Side-chain swaps in a minibinder against a bacterial DUF4242 domain-containing protein

The target was a DUF4242 domain-containing protein from bacteria, with the sequence MPRFIIERNIPQAGDWSDEEADDVTAKSEEVLANLPDVQWQLSYVVDDKLYCVYDAPDAESVNEHARRGGFPADKVSEVRRIIDPTSGGR

The starting minibinder had the sequence SKKALRRFRKQISKTVKVYIEKGVEESAEEEARKPLLVEKAKEYLESQEELSEEDKEALLEIAKEAFEEAPASFAFLLYIHFRVQVRKFIAAQ

Folding the sequences together gives this model.
């Protein structure tokens, strides 16, 4: 299944309390319950931006999740390859 | 009082969210949605008899600034952002 990285510009996202972050999580899960082909893997929350990792059949599905949830999808990039410290032949 | 502000903070996730989301759903145009969000926040703040007029005015300015940060199509995140700003305001009191 294709993997996507979605960049979302969200002012002061890095200042979310645990409760605020939990409410964002719950909203995303509520939307995902009706999109079984869209699988949220994780999100990195930084100062004013989220980097979200999703498995989905296409970018349109990722954008539909964003639309239903009211989340920005400022840049959607399909992952072409994953490398890590072990990928160099080990 | 700080007690009244803390009660407001606790209630905001239940009541103001509904007001803001309903206002966005009732407006088809993005430019009309932001004034409607501010109006809904103002209506809610005016109903809070335990808050001082000074606190109501400060919180209304916070709502105005928060709702200017993104398109109204992101109503849930505007609501979260408003909560962040309210929490920071209360902590500074």
């Amino acid at each position: 299944m294709p993997r996507f990285i979605i960049e979302r510009n969200i002012p002061q996202a890095g200042d979310w309390s645990d409760e605020e972050a939990d409410d964002v999580t719950a909203k995303s899960e509520e939307v995902l319950a009706n999109l079984p082909d869209v699988q949220w893997q994780l999100s990195y929350v930084v100062d004013d931006k989220l980097y979200c990792v999703y498995d989905a059949p296409d970018a349109e599905s990722v954008n539909e999740h964003a639309r239903r949830g009211g989340f920005p999808a400022d840049k959607v990039s399909e992952v072409r390859r994953i490398i890590d410290p072990t990928s160099g032949g080990r | 009082s700080k007690k009244a502000l803390r009660r407001f903070r606790k209630q905001i996730s239940k009541t103001v969210k509904v007001y803001i989301e309903k206002g966005v759903e009732e407006s088809a145009e993005e430019e009309a949605r932001k004034p409607l969000l501010v109006e809904k926040a103002k209506e809610y703040l005016e109903s809070q008899e335990e808050l001082s007029e000074e606190d109501k005015e400060a919180l209304l300015e916070i709502a105005k600034e928060a709702f200017e940060e993104a398109p109204a199509s992101f109503a849930f995140l505007l609501y979260i952002h408003f909560r962040v700003q309210v929490r920071k305001f209360i902590a500074a009191q």

All structures and binding outcomes here were computed by a model, and none was measured.

The first design made the swap V84→I in helix 4 of the binder and was predicted to bind more weakly than the start. Valine had only grazed target Q12, D15, W16 and E20, whereas isoleucine rested against Q12 and W16. The closer contact did not explain the loss, though the larger side chain may have fitted less comfortably. The starting design remained the template, the best design so far and the base for the next swap.

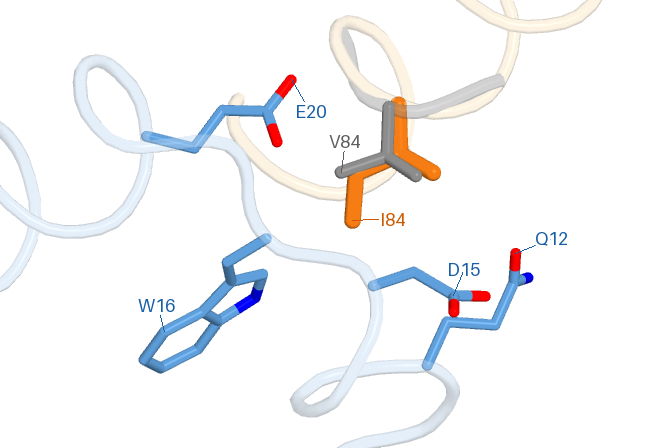
Binder V84→I, with the old side chain in gray, the new one in orange and target Q12, D15, W16 and E20 in blue. These views use one predicted model apiece and draw its polar contacts as dashes; a bond that most other predictions lack is treated as absent in the text.

F74→V, in a binder loop, was predicted to strengthen binding greatly. Phenylalanine had covered target G70, F71 and P72, while valine reached only G70. Elsewhere, binder T15 and V18 gained contact with target P11, and binder K22 with target P72, although binder R87 left target S17 and binder K88 lost its hydrogen bond to target Q12. The smaller residue may have let the binder settle differently. This design became the template.

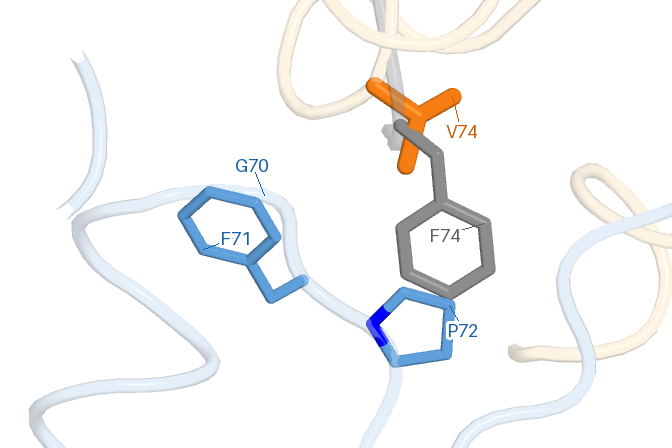
Binder F74→V beside target G70, F71 and P72.

With F76→S in helix 4, the binder was predicted to bind far more weakly. The ring had lain against target D23, V24 and K27, but serine found no lasting partner. Binder I80 also lost target V24, and binder R83 its salt bridge to target D23. A small polar group probably could not replace a broad nonpolar face on this target helix, and F76 was kept.

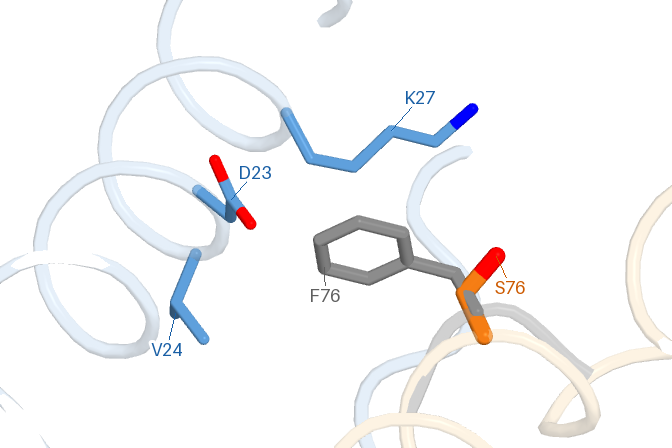
Binder F76→S with target D23, V24 and K27.

Y19→F, in binder helix 1, left predicted binding about the same. Both rings touched target P11 and P72, and phenylalanine added I10, while binder K22 lost target P72. The tyrosine hydroxyl seemed to matter little against these prolines. The template kept Y19.

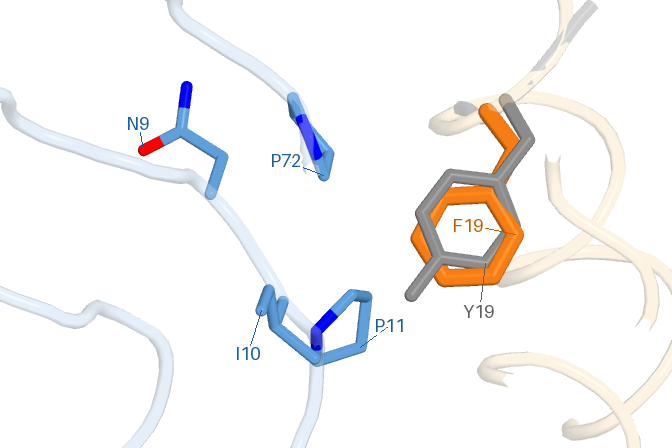
Binder Y19→F near target N9, I10, P11 and P72.

The design carrying H81→Y in helix 4 was predicted to bind about as tightly as the template, and was not carried forward. Histidine's hydrogen bond to the backbone of target P11 gave way to tyrosine packing against P11 and Q12. Binder R33 gained a salt bridge to target E30, but binder T15 and V18 left target P11, and binder R83 parted from target D23. The gains and losses may have cancelled.

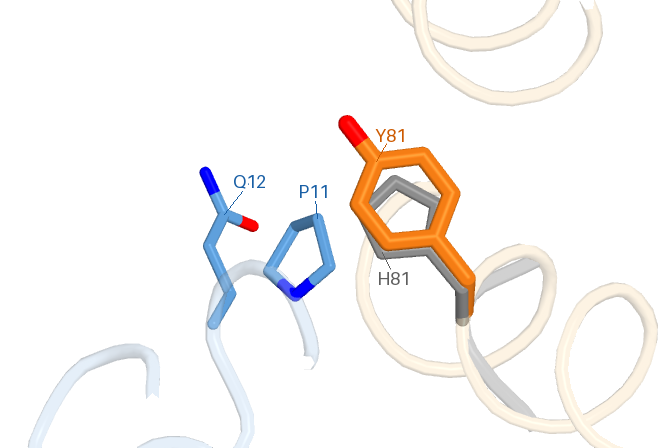
Binder H81→Y next to target P11 and Q12.

The binder loop swap S73→Q made no appreciable difference to predicted binding. Serine had brushed target G69 and G70, while the longer glutamine hydrogen-bonded to the backbone of target R67. Salt bridges also appeared from binder E30 to target K27 and from binder R33 to target E30. Polar groups must give up water to pair, which may be why these additions brought no benefit. S73 stayed.

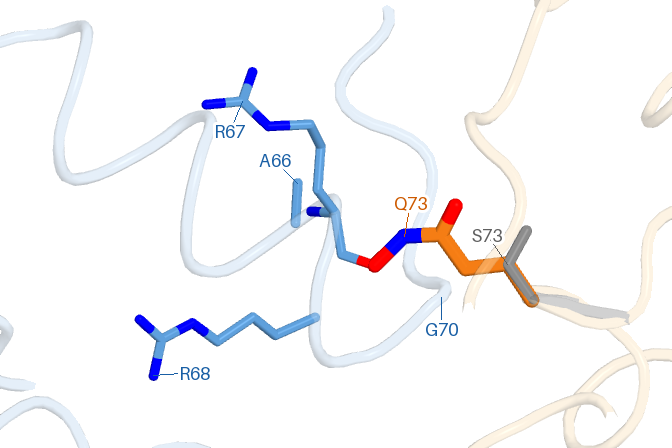
Binder S73→Q alongside target A66, R67, R68 and G70.

Q85→D, in binder helix 4, was predicted to weaken binding. Both residues hydrogen-bonded to target Q12, but the surroundings shifted. Binder H81 gained target I10, and binder V84 and K88 gained target Q12, while binder T15, V84 and K88 lost their packing against target P11, W16 and D15, respectively. A negative charge may have been unwelcome near this acidic part of the target. The swap was dropped.

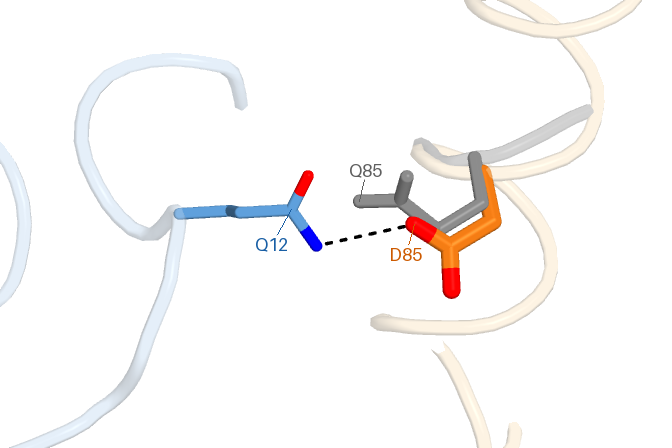
Binder Q85→D with target Q12.

After R87→L in helix 4, the binder was predicted to bind more tightly. Arginine had made a hydrogen bond to the backbone of target D15 and a salt bridge with target E20, whereas leucine scarcely reached target S17 and E20. Binder F76 also lost target D23, and binder R83 its salt bridge to target E19. These losses did not explain the improvement. Possibly arginine's bonds had not repaid the cost of immobilizing and dehydrating a long charged side chain. The new template carried both V74 and L87.

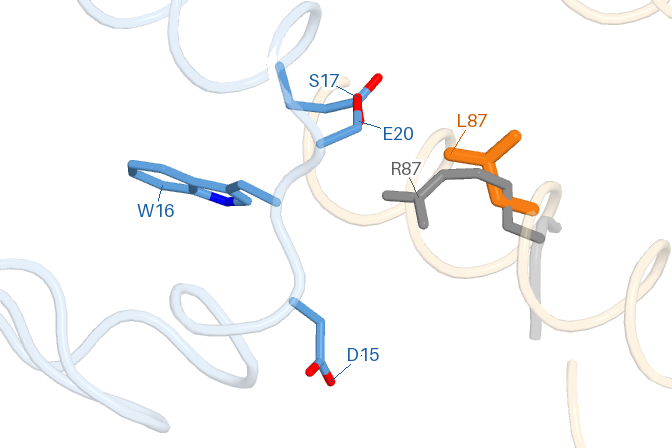
Binder R87→L near target D15, W16, S17 and E20.

Reversing a charge in binder helix 4 with K88→E was predicted to weaken binding. Lysine had lain against target D15 and formed a salt bridge with it. Glutamate hydrogen-bonded to target Q12 but put its negative charge close to D15, so attraction probably turned into repulsion. K88 was retained.

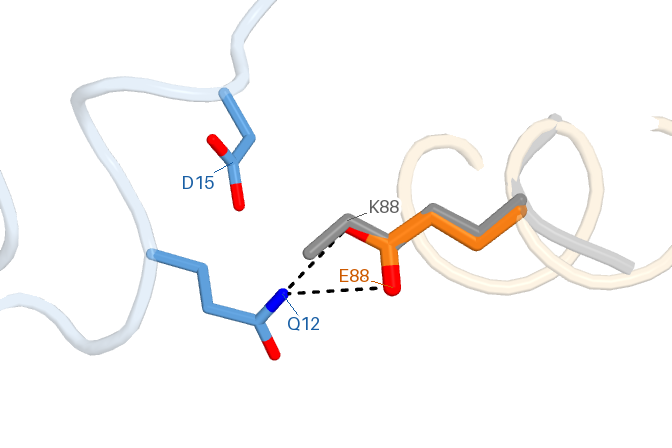
Binder K88→E beside target Q12 and D15.

With Q85→N in the binder, predicted binding was essentially unchanged. The shorter amide preserved the hydrogen bond to target Q12, and binder H81 gained one to the same residue. Asparagine is about the size of aspartate, which suggested that charge rather than length had hurt Q85→D, although the templates differed. Q85 stayed in place.

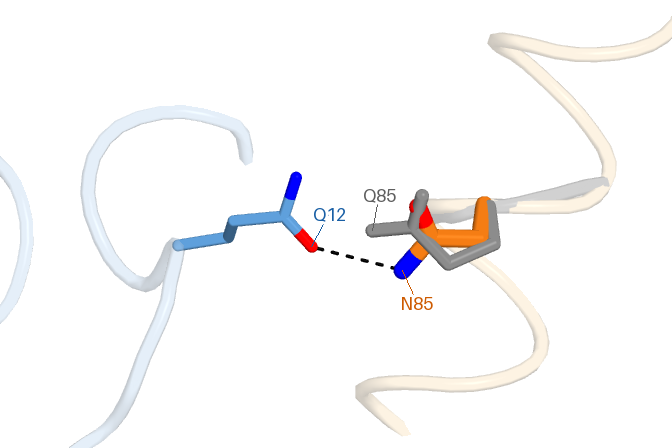
Binder Q85→N with target Q12.

Q11→Y, in binder helix 1, was predicted to weaken binding sharply. Either side chain rested on target Q12, but with tyrosine present, binder T15, V18 and Y19 all lost target P11. New salt bridges from binder E25 to target R67 and from binder E30 to target K27 did not compensate. The bulky ring may have levered helix 1 off the proline, and the template kept Q11.

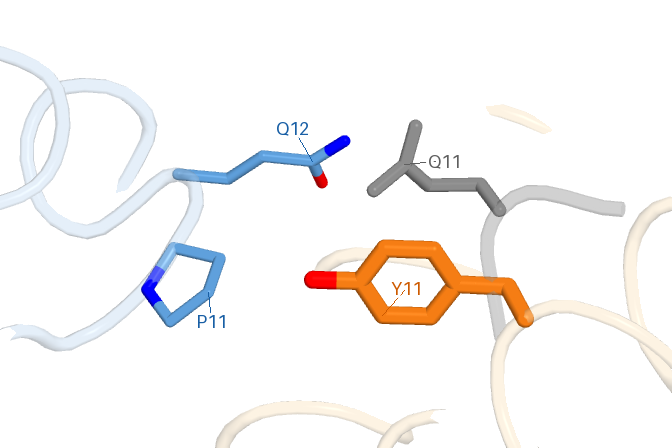
Binder Q11→Y next to target P11 and Q12.

The binder swap H81→F was predicted neither to strengthen nor to weaken binding noticeably. In this template histidine touched target Q12, and phenylalanine touched both P11 and Q12. Binder K88 gained a hydrogen bond to target Q12, while binder V18 lost target P11. As with tyrosine, one ring seemed about as good as another here, and H81 remained.

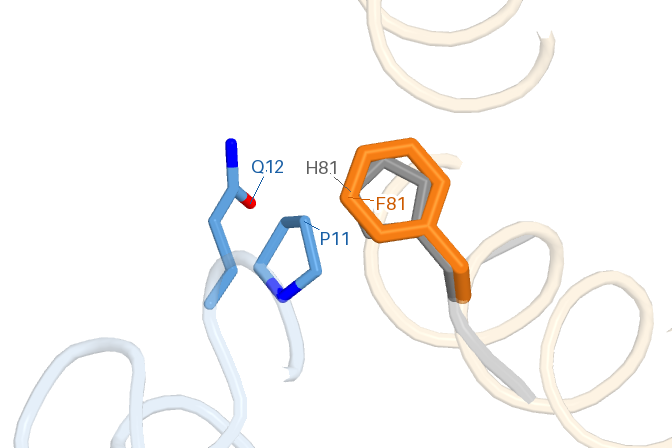
Binder H81→F beside target P11 and Q12.

The design with R83→V in helix 4 was predicted to bind more weakly. Valine still touched target E20 but could not make arginine's salt bridges to E20 and D23. Binder F76 regained target D23 and binder K88 hydrogen-bonded to target Q12, without making up the difference. Unlike the arginine at binder position 87, this one appeared to put its charge to good use, and it was kept.

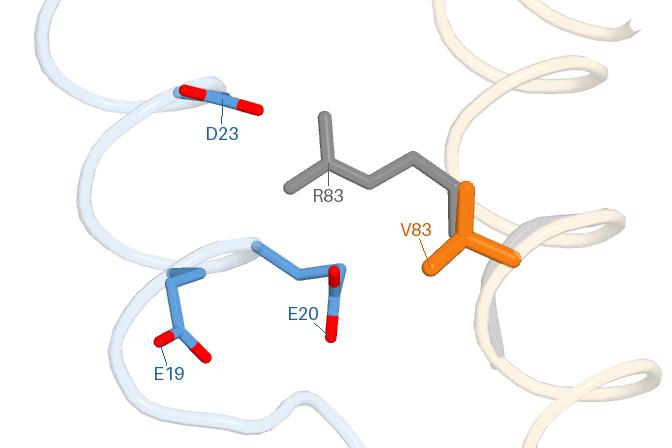
Binder R83→V with target E19, E20 and D23.

V84→R, one residue along, gave a binder predicted to bind much more weakly. Valine had sat against target D15 and W16. Arginine kept D15, lost W16 and formed a salt bridge with target E20, while binder R83 lost its hold on E20 and binder I80 left target V24. The long side chain probably crowded the site and competed with its neighbour. Together with V84→I, this suggested little room for anything larger than valine, which stayed.

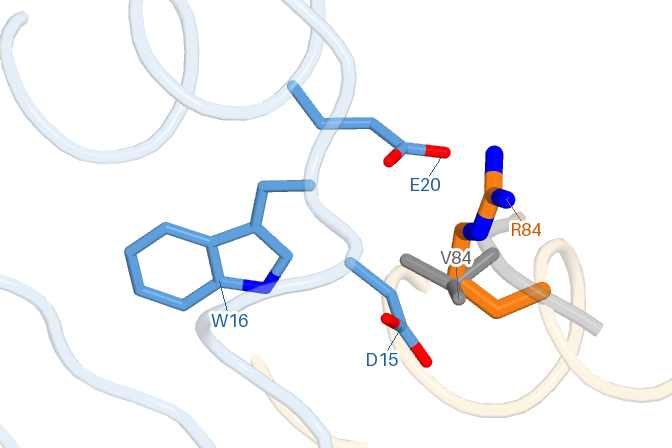
Binder V84→R near target D15, W16 and E20.

V74→F, which restored the binder's original loop residue, was predicted to strengthen binding. Valine by now only skimmed target G70, whereas phenylalanine lay against G70 and P72. The opposite swap had earlier brought a large predicted gain, so neither residue was consistently preferred. The backgrounds differed only at binder position 87, and leucine there may have changed how the loop sat, but the contacts did not settle the matter. This design became the template.

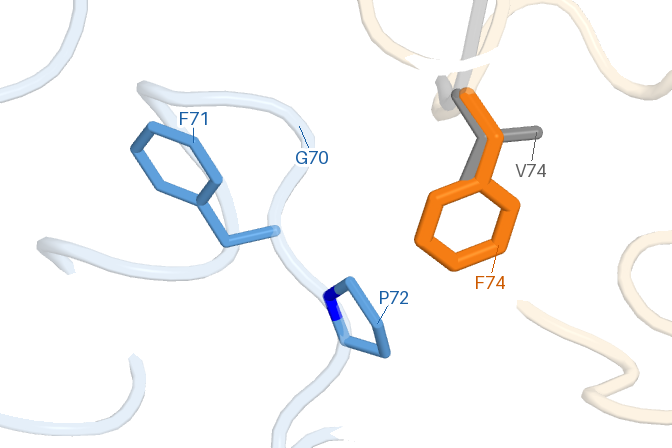
Binder V74→F beside target G70, F71 and P72.

L77→Q, in binder helix 4, was predicted to weaken binding severely. Leucine had nestled against target I10, F71 and P72. The variant could not be placed reliably on the target, so its contacts were unknown, but a polar amide probably suited this nonpolar patch poorly. L77 was retained.

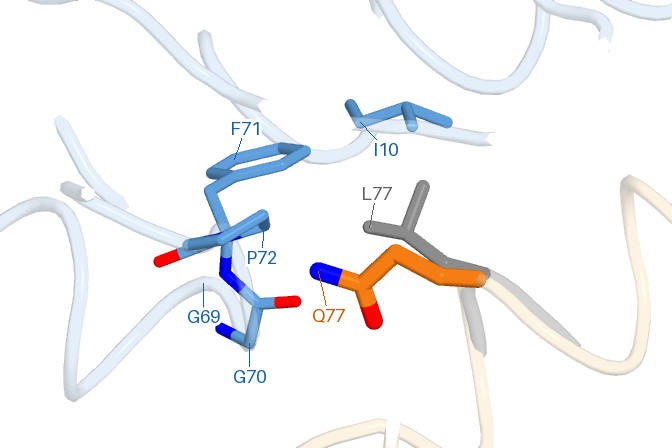
Binder L77→Q, laid onto the template's pose, with target I10, G69, G70, F71 and P72.

The best design overall was the template produced by V74→F. Because the swaps at position 74 cancelled, it differed from the start only by R87→L. It was predicted to bind far more tightly than the start, with a confidently modelled interface, and its sequence was SKKALRRFRKQISKTVKVYIEKGVEESAEEEARKPLLVEKAKEYLESQEELSEEDKEALLEIAKEAFEEAPASFAFLLYIHFRVQVLKFIAAQ

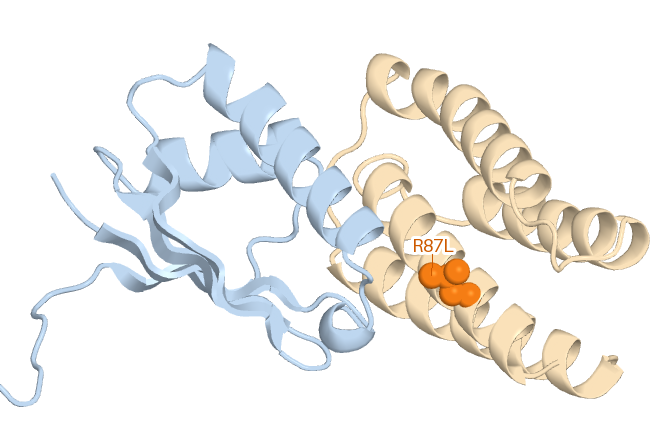
The whole final complex, with the target in pale blue, the binder in pale orange and the side chain changed by R87→L as orange spheres.

For this target, the predictions favored a nonpolar core on binder helix 4, with an aromatic ring at 76 against target V24 and K27, leucine at 77 against target I10, F71 and P72, and a compact valine at 84 against target D15 and W16. Binder I80, never swapped, lay on target W16, E20 and V24. Around the core, they favored positive charges at binder 83, facing target E20 and D23, and at binder 88, facing target D15, along with a neutral amide at binder 85 for target Q12 and leucine over arginine at binder 87. Helix 1 covered target P11, Q12 and P72. Binder positions 19 and 81 accepted the alternative rings tried, while the preference at 74 appeared to depend on context.

The predictions disfavored polar replacements at binder 76 and 77, extra bulk at 11 and 84, negative charge at 85 and 88, and loss of the arginine at 83. An added hydrogen bond or salt bridge was not by itself a sign of tighter predicted binding, especially when existing packing was lost along with it.